Antibody mutations at a helix-and-loop site on a DinB-like protein

This site on a DinB-like domain-containing protein from Deinococcus poses a mixed chemical problem. An antibody Fv must meet both an acidic loop, whose carboxylates are costly to bury without partners, and a helical face where small nonpolar side chains lie among polar ones. All structures and binding effects described here are computational predictions, not measurements.

Target sequence: MSEQERIVATALAQQLHTVVFEEDWFKGLLLHVQDVSAEHASRSNPGGTSSAAGQVGHVLYWLRLGQRWLKGEDVEGDQNDSFTTTHVNGAQWQALQAELQAEVESFQQAVVAIQDWDSRKLNTVLNQLTHLAYHAGSIIQILKATA

Starting Fv: VH: EVQLQESGPSLVKPSQTLSLTCSVTGDSVTRGAWSWIRKFPGNKLEYMGYIFRSGTARYHPSLKSRISITRDTSKNQYYLQLNSVTTEDTATYYCARKDGDYWGQGTSVTVSS VL: DIVLTQSPATLSVTPGDSVSLSCRASQSVSVILHWYQQKSHESPRLLIKYAELRMSGIPSRFSGSGSGTDFTLSINSVETEDFGMYFCQQSRYGLYTFGGGTKLEIK

The predicted pose of the binder on its target:
């Protein structure tokens, strides 16, 4: 791995951590939901598409596929399958948050392990970063609208 | 080039408040996150806490009742306040960018009667 | 609290020897484990982030490996400027902690 590739991998691993777990340009995705009740996380706003819990499930679904794409697997996702979570009880809500944490950390590990970067791998990781940030914003707005 | 420099007293009496300043150049205290770390006699490092870009701080639980990390964005400085110090707070104190890539030189603080 | 245990506490070597320093976590930290060097009268210097990603300007004789609970810093052919303290640090979200350090000293 070249020095330039190490700089890229380090920056991507840091940003994956930041957009979920930290307070930088915005409050990370899991920081927004950590104190939200399962009942509130299950609310959908009128005219909205999903709940906060639904958004977390959606992000988790695509992260799992992203790891498979990073490995070079030729699999397709289904937007409808990504939104199967709509309501959660307390145990399900804690489990869903823990699953997202574990999956982001697994994705970071996969990024760190890349030895030969190419445009496909880089675009896969950038797409997941963009998607995480987008849905962190969606979650913020859903939680405000259903307060 | 990012540079950090600690300043403050080298000697503090027990029960007093330790106050340290970190002056930052080459970056802004409003970008990223900024840490205080200390090294005890015997080479043990303790991560004391850090202040986020938002101005919110996070602290080591053992220090939470007596620590405060704040900033002054107009001076590009951030601060450590540690109340009710004892001889066990004798250490070298470092300010650092939270990512760990830039550190101050460190300042030695002795807590003694 | 995540406790990081470094071993050995002291490692005495001759320049040119290759060495491995261990850091063991009390629970998994995934790959969110970093290595620092601190020489006498200097500030800590970040060597490696995320278990294996060497920082810019760090010589290639330094390498890191591991995930979960067991991590290793390797120095291939120790040079005289490498003597000093080495610390691991975890930054998984929540409380950050340092290991107790390994002193690398001349035999």
């Amino acid at each position: 791995m070249s020095e330039q590739e190490r700089i890229v991998a380090t920056a991507l691993a840091q940003q994956l951590h930041t957009v979920v777990f930290e307070e930088d340009w915005f409050k990370g995705l899991l920081l927004h939901v950590q104190d939200v009740s399962a009942e509130h996380a299950s609310r959908s706003n009128p005219g909205g598409t999903s709940s906060a819990a639904g958004q977390v499930g959606h992000v988790l679904y695509w992260l799992r596929l992203g790891q498979r794409w990073l490995k070079g697997e030729d699999v397709e996702g289904d937007q409808n399958d990504s939104f199967t979570t709509t309501h959660v009880n307390g145990a399900q809500w804690q489990a869903l948050q823990a699953e997202l944490q574990a999956e982001v950390e697994s994705f970071q590990q996969a990024v760190v392990a890349i030895q030969d970067w190419d445009s496909r791998k880089l675009n896969t990781v950038l797409n997941q970063l963009t998607h995480l940030a987008y849905h962190a914003g969606s979650i913020i707005q859903i939680l405000k609208a259903t307060a | 080039e990012v540079q950090l420099q600690e300043s403050g007293p080298s000697l503090v009496k027990p029960s007093q408040t330790l106050s340290l300043t970190c002056s930052v150049t080459g970056d802004s205290v409003t970008r990223g996150a900024w840490s205080w770390i200390r090294k005890f006699p015997g080479n043990k490092l303790e991560y004391m806490g850090y202040i986020f870009r938002s101005g919110t701080a996070r602290y080591h639980p053992s220090l939470k009742s007596r620590i405060s990390i704040t900033r002054d964005t107009s001076k590009n400085q951030y601060y450590l306040q540690l109340n009710s110090v004892t001889t066990e707070d004798t250490a070298t104190y470092y300010c650092a960018r939270k990512d760990g890539d830039y550190w101050g030189q460190g300042t030695s603080v002795t807590v003694s009667s | 609290d995540i406790v990081l245990t470094q071993s050995p506490a002291t490692l005495s070597v001759t320049p040119g020897d290759s060495v491995s320093l261990s850091c063991r976590a009390s629970q998994s930290v995934s790959v969110i484990l970093h290595w620092y060097q601190q020489k006498s009268h200097e500030s800590p210097r970040l060597l490696i982030k995320y278990a294996e990603l060497r920082m810019s300007g760090i010589p290639s004789r330094f390498s890191g490996s591991g995930s979960g609970t067991d991590f290793t810093l390797s120095i291939n052919s120790v040079e005289t400027e490498d003597f000093g303290m080495y610390f691991c640090q975890q930054s998984r979200y929540g409380l950050y902690t340092f290991g107790g350090g390994t002193k690398l000293e001349i035999k």

Numbering is sequential along each chain, and residues without a heavy-chain or light-chain label belong to the target. Initially, the heavy chain faces the E22 to W25 loop, while the light chain lies mainly across the helices. Each mutant is built from and compared with the reference, the best design so far.

Mutant 1 changes light-chain Y to V at position 50 and R to N at position 92, and the predicted effect is negative. The CDR-L2 tyrosine lies against A13, Q14 and V112, whereas valine touches T10 and Q14. In CDR-L3, the salt bridge to E105 gives way to hydrogen bonds with H17 and E105. The pose shifts and heavy-chain K98 loses its salt bridge to E22, so the cost may extend beyond the mutated sites.

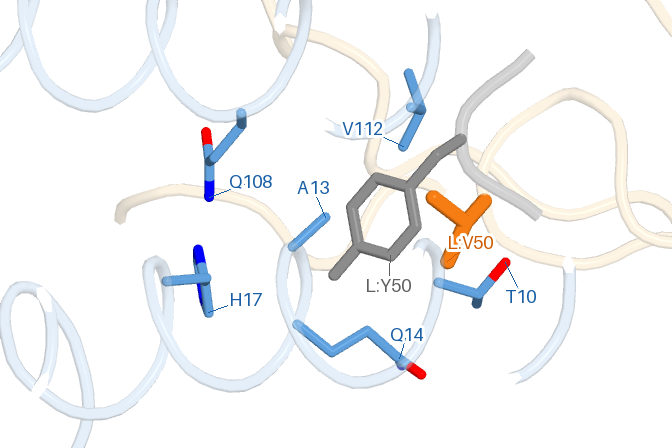
Light-chain Y to V at position 50 near A13, Q14 and V112, with the old side chain gray, the new one orange and target residues blue. Throughout, dashed lines are the polar contacts of just the one model drawn; the discussion ignores those that don't recur across predictions.

Mutant 2 combines heavy-chain R to D at position 53 with light-chain S to K at position 56 and Y to S at position 93. The predicted loss is large, and no reliable binding arrangement emerges. In the reference, the CDR-H2 arginine pairs with D24 and rests against W25, the serine hydrogen-bonds to E3, and the tyrosine grazes Q101. An aspartate facing the acidic loop would plausibly be repelled.

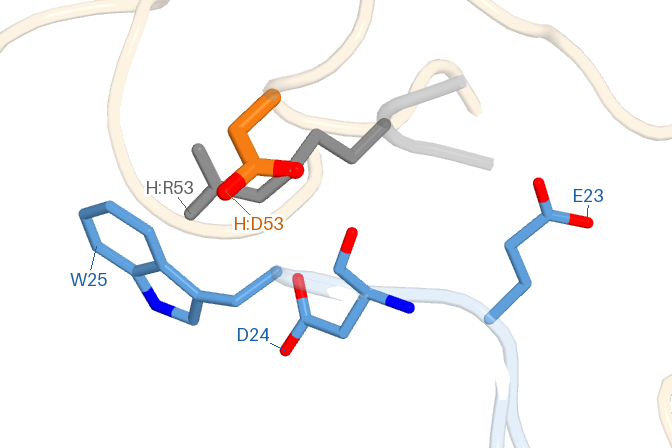
Heavy-chain R to D at position 53, with E23, D24 and W25.

Mutant 3 carries heavy-chain R to T at position 53 and K to Y at position 98, plus light-chain Y to A at position 50. It is expected to be a much weaker binder, and its placement is uncertain. It removes the cations that pair with D24 and E22 along with the ring covering A13 and Q14, and any of these losses could contribute.

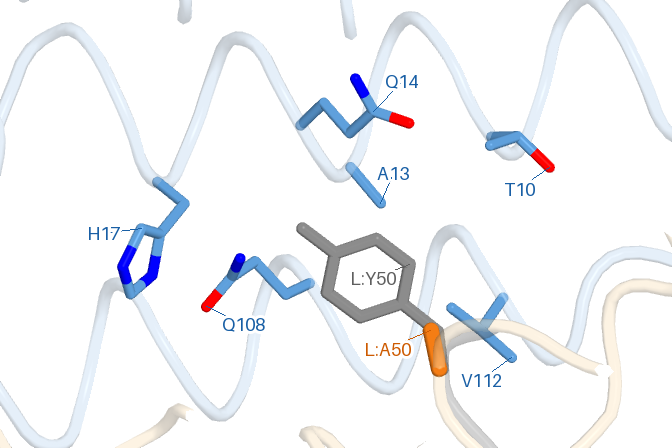
Light-chain Y to A at position 50, overlaid on the reference pose near A13, Q14 and V112.

In mutant 4, heavy-chain R to Y at position 53 and T to R at position 56 accompany light-chain I to W at position 32. The modelled interface deteriorates sharply, leaving no dependable pose. Tyrosine cannot reproduce the salt bridge to D24. The other mutations add bulk where threonine skims E23 and isoleucine meets E105, which may cause crowding.

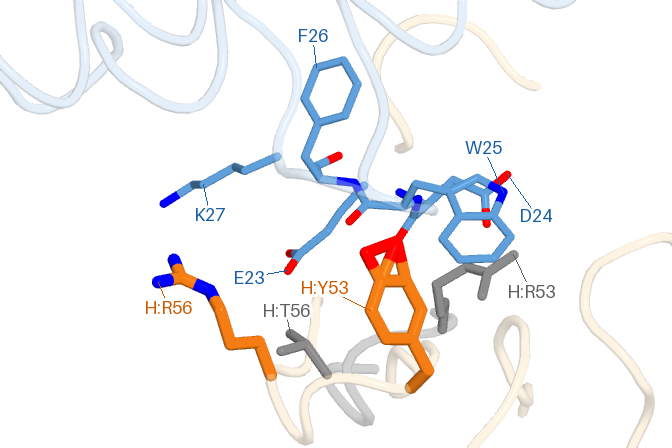
Heavy-chain R to Y at position 53 and T to R at position 56, beside the loop from E23 to K27.

Mutant 5 changes light-chain L to Y at position 53 and Y to F at position 93. This is predicted to be highly damaging, and the complex cannot be modelled with confidence. The CDR-L2 leucine fits against A9, T10 and V112, where an aromatic ring may be less suitable. The other mutation removes a hydroxyl from a residue only marginally in contact with Q101.

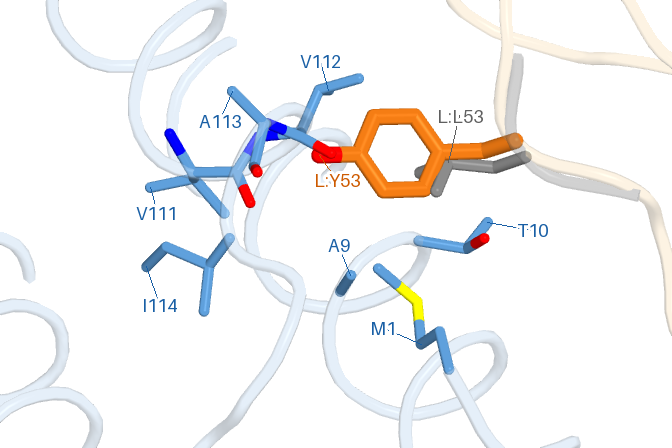
Light-chain L to Y at position 53, overlaid on the reference pose near A9, T10 and V112.

Mutant 6 makes light-chain mutations I to N at position 32, E to V at position 52 and Y to G at position 93, for a predicted gain. In CDR-L1, asparagine hydrogen-bonds to Q108 where isoleucine leaned on E105. Valine keeps the contact with V112, plausibly a better match for that nonpolar residue than glutamate, while glycine makes no lasting contact. Light-chain V31 also reaches Q108 and V112, and light-chain L53 reaches M1. This mutant becomes the reference.

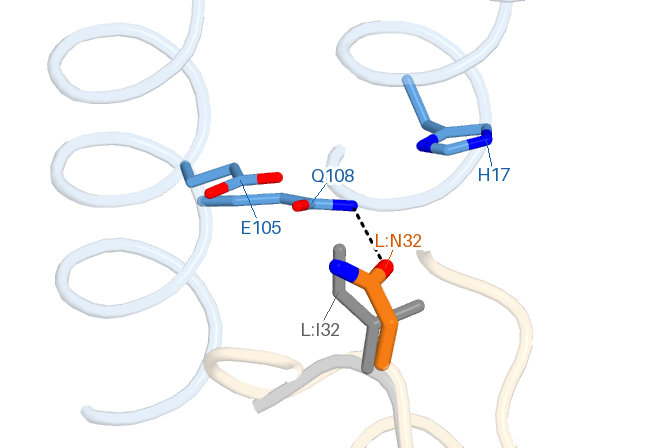
Light-chain I to N at position 32, with H17, E105 and Q108.

Mutant 7 joins heavy-chain T to Y at position 56 to light-chain L to Y at position 53 and R to L at position 92. The predicted effect is strongly negative. The threonine's hydrogen bond to E23 disappears, and leucine touches E105 without balancing its charge. The light-chain tyrosine meets the same residues as the leucine it replaces, so its contacts reveal no penalty of its own.

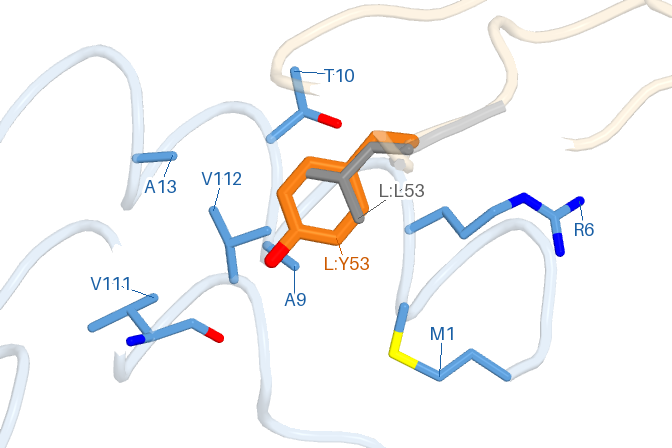
Light-chain L to Y at position 53, with M1, A9, T10 and V112.

Mutant 8, with heavy-chain Y to K at position 50 and F to N at position 52 and light-chain R to Q at position 92, is predicted to be tolerated, with little net change. Lysine turns a hydrogen bond to E22 into a salt bridge, while glutamine makes the opposite exchange at E105. Asparagine bonds to the backbone of E23, on which phenylalanine rested, but heavy-chain S54 and T56 lose their hydrogen bonds to E23. These trades appear to cancel, and the reference stands.

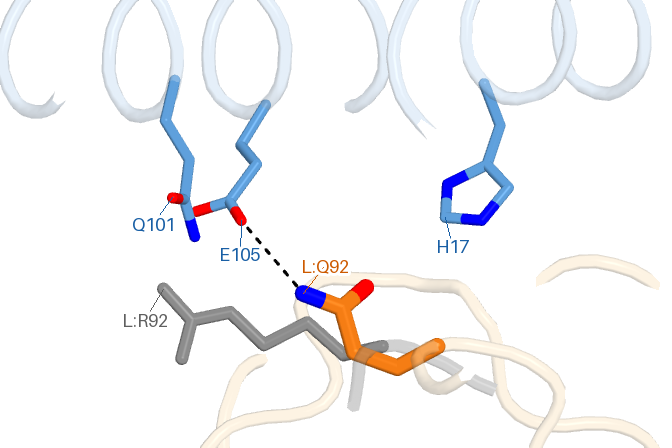
Light-chain R to Q at position 92, with H17, Q101 and E105.

Mutant 9 introduces heavy-chain R to S at position 31, A to S at position 33 and T to G at position 56. The modelled interface improves. In CDR-H1, position 31 has no persistent contact before or after, but the new hydroxyl at 33 hydrogen-bonds to D24. Heavy-chain positions 54 and 56 give up their bonds to E23, while heavy-chain F52, R53 and S54 gain contacts with D24. Closer engagement of this aspartate probably outweighs the loss, and the mutant becomes the reference.

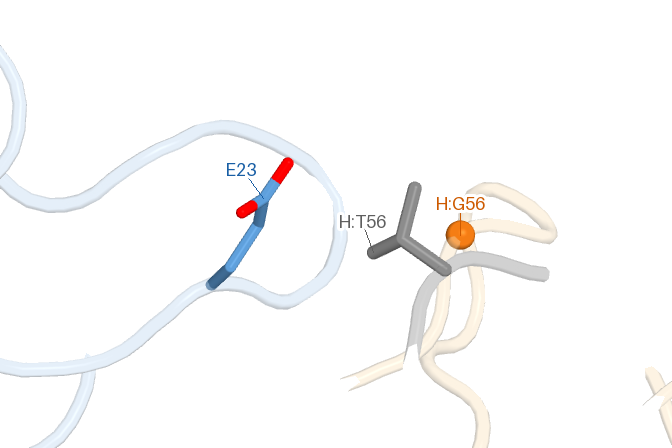
Heavy-chain T to G at position 56, beside E23.

Mutant 10 has heavy-chain T to K at position 30 and F to K at position 52, with light-chain S to A at position 30. It is expected to be a weaker binder. The lysine at 52 forms a salt bridge to E23 but lacks the ring's contact with D24, and heavy-chain S54 loses its bond to the D24 backbone. Heavy-chain position 30 no longer brushes W25, while the alanine still touches E105. Added positive charge apparently does not compensate for a looser hold on D24.

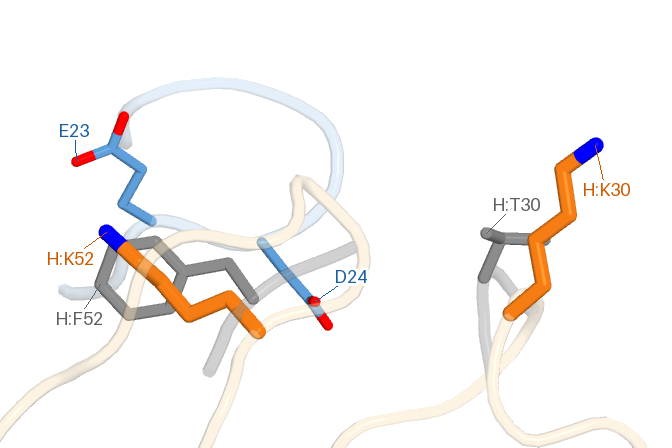
Heavy-chain F to K at position 52 and T to K at position 30, with E23 and D24.

In mutant 11, heavy-chain R to N at position 53 and light-chain K to F at position 49 and R to N at position 92 give a large predicted loss. The heavy-chain asparagine still touches D24 and W25, but offers a neutral hydrogen bond in place of the salt bridge. Phenylalanine keeps the framework lysine's contact with T10 but cannot hydrogen-bond to Q14, and the salt bridge to E105 also disappears. Losing these polar pairings together is a likely cause.

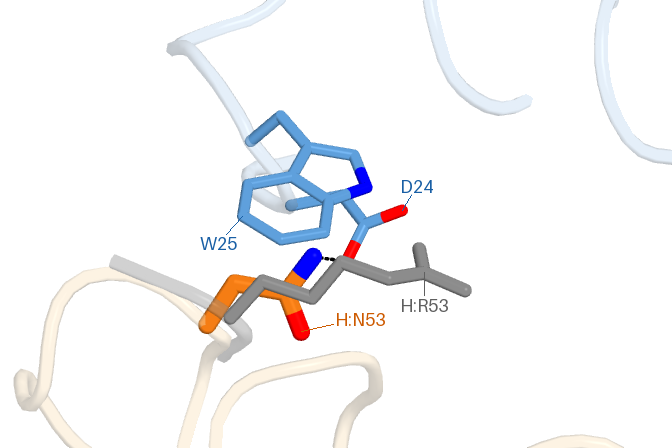
Heavy-chain R to N at position 53, with D24 and W25.

Mutant 12 changes light-chain N to P at position 32 and Y to W at position 50, and is predicted to be damaging. Tryptophan extends the tyrosine's footprint on A13 and Q14 to T10, H17 and V112. Proline touches H17 but cannot replace the asparagine's hydrogen bonds to H17 and Q108. The broader contact may not repay those bonds, or proline may distort the loop.

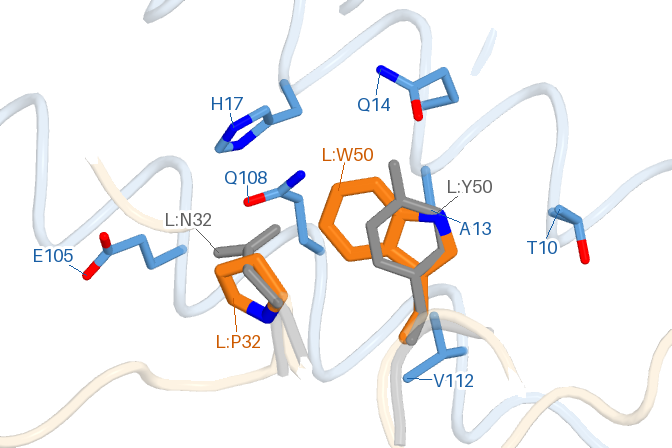
Light-chain Y to W at position 50 and N to P at position 32, with A13, Q14, H17 and Q108.

Mutant 13 pairs heavy-chain F to A at position 52 with light-chain L to K at position 95, and is predicted to be advantageous. Alanine touches E23 and D24 just as phenylalanine does, and neither residue at 95 contacts the target consistently. Heavy-chain Y50 and S54 gain hydrogen bonds to E23, although heavy-chain R53 loses a backbone bond to D24. Removing the ring may let its neighbors approach the loop, but its effect is not separated from the lysine's. This mutant becomes the reference.

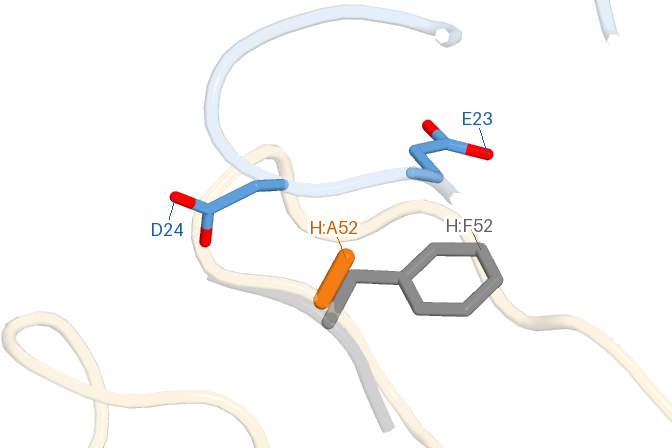
Heavy-chain F to A at position 52, with E23 and D24.

For mutant 14, light-chain N to S at position 32, R to E at position 54 and G to L at position 93 have a negative predicted effect. Serine loses the hydrogen bond to Q108. Glutamate might be expected to suit R6, yet hardly reaches it, whereas arginine lies against it and forms a backbone hydrogen bond despite their like charges. Leucine adds contact with F21 and Q101, but light-chain V31 and V52 leave V112, suggesting a poorer fit on the helices.

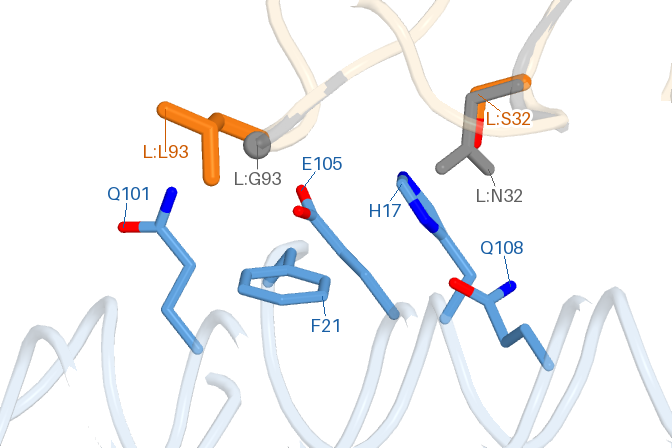
Light-chain G to L at position 93 and N to S at position 32, with F21, Q101 and Q108.

Mutant 15 combines heavy-chain S to N at position 33 with light-chain K to L at position 49 and Y to Q at position 50. The modelled interface deteriorates. Asparagine preserves the hydrogen bond to D24, though heavy-chain S54 loses its contacts with the D24 backbone and W25. Leucine cannot hydrogen-bond to Q14, and glutamine touches T10 and Q14 while abandoning A13 and V112. Both surfaces seem less well matched.

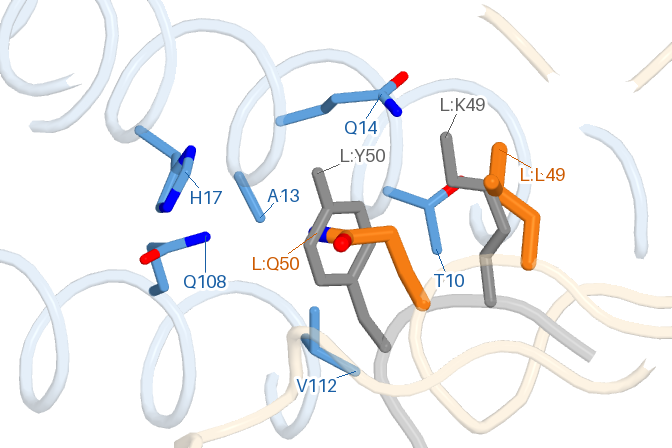
Light-chain Y to Q at position 50 and K to L at position 49, with T10, A13, Q14 and V112.

Mutant 16 makes heavy-chain mutations Y to R at position 50 and R to Y at position 58, and the predicted effect is about neutral. The new arginine trades contact with E23 for a salt bridge to E22. The new tyrosine avoids the like charge of K27 but gives up contact with E23 and L31. Gains and losses seem to balance, and the reference is retained.

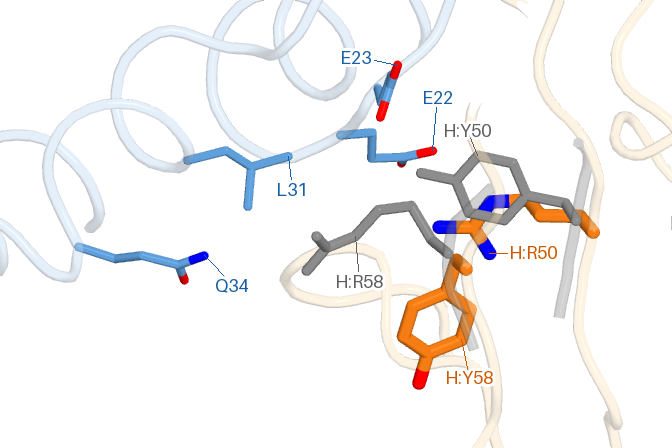
Heavy-chain Y to R at position 50 and R to Y at position 58, with E22, E23 and L31.

The best design is mutant 13, which also carries the mutations of mutants 6 and 9. Its interface is modelled with confidence, and it is expected to be a much stronger binder than the starting Fv.

Final Fv: VH: EVQLQESGPSLVKPSQTLSLTCSVTGDSVTSGSWSWIRKFPGNKLEYMGYIARSGGARYHPSLKSRISITRDTSKNQYYLQLNSVTTEDTATYYCARKDGDYWGQGTSVTVSS VL: DIVLTQSPATLSVTPGDSVSLSCRASQSVSVNLHWYQQKSHESPRLLIKYAVLRMSGIPSRFSGSGSGTDFTLSINSVETEDFGMYFCQQSRGGKYTFGGGTKLEIK

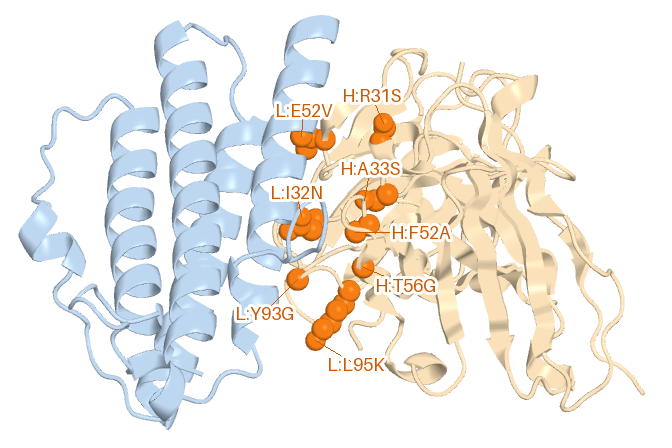
The final complex, with the target pale blue, the Fv pale orange and side chains that differ from the start as orange spheres.

Because the mutations come in groups, preferences at single positions are inferences. At the acidic loop, the predictions favor arginine at heavy-chain position 53 against D24 and W25, with heavy-chain K98 pairing with E22. Small heavy-chain residues surround them: serines at 33 and 54 as hydrogen-bond donors, alanine at 52 and glycine at 56. Heavy-chain position 50 accepts tyrosine, lysine or arginine.

On the helices, the predictions favor light-chain Y50 over A13 and Q14, and aliphatic light-chain V31, V52 and L53 around V112. Light-chain K49, N32 and R92 supply polar partners for Q14, Q108 and E105, with glutamine tolerated at 92 in one combination, and light-chain R54 holds R6. The predictions argue against replacing heavy-chain R53 or light-chain Y50, adding bulk at heavy-chain 56 or light-chain 53, and exchanging the light chain's hydrogen-bonding residues for nonpolar ones. An extra salt bridge or a wider footprint offers no predicted advantage in these mutants when existing hydrogen bonds are given up.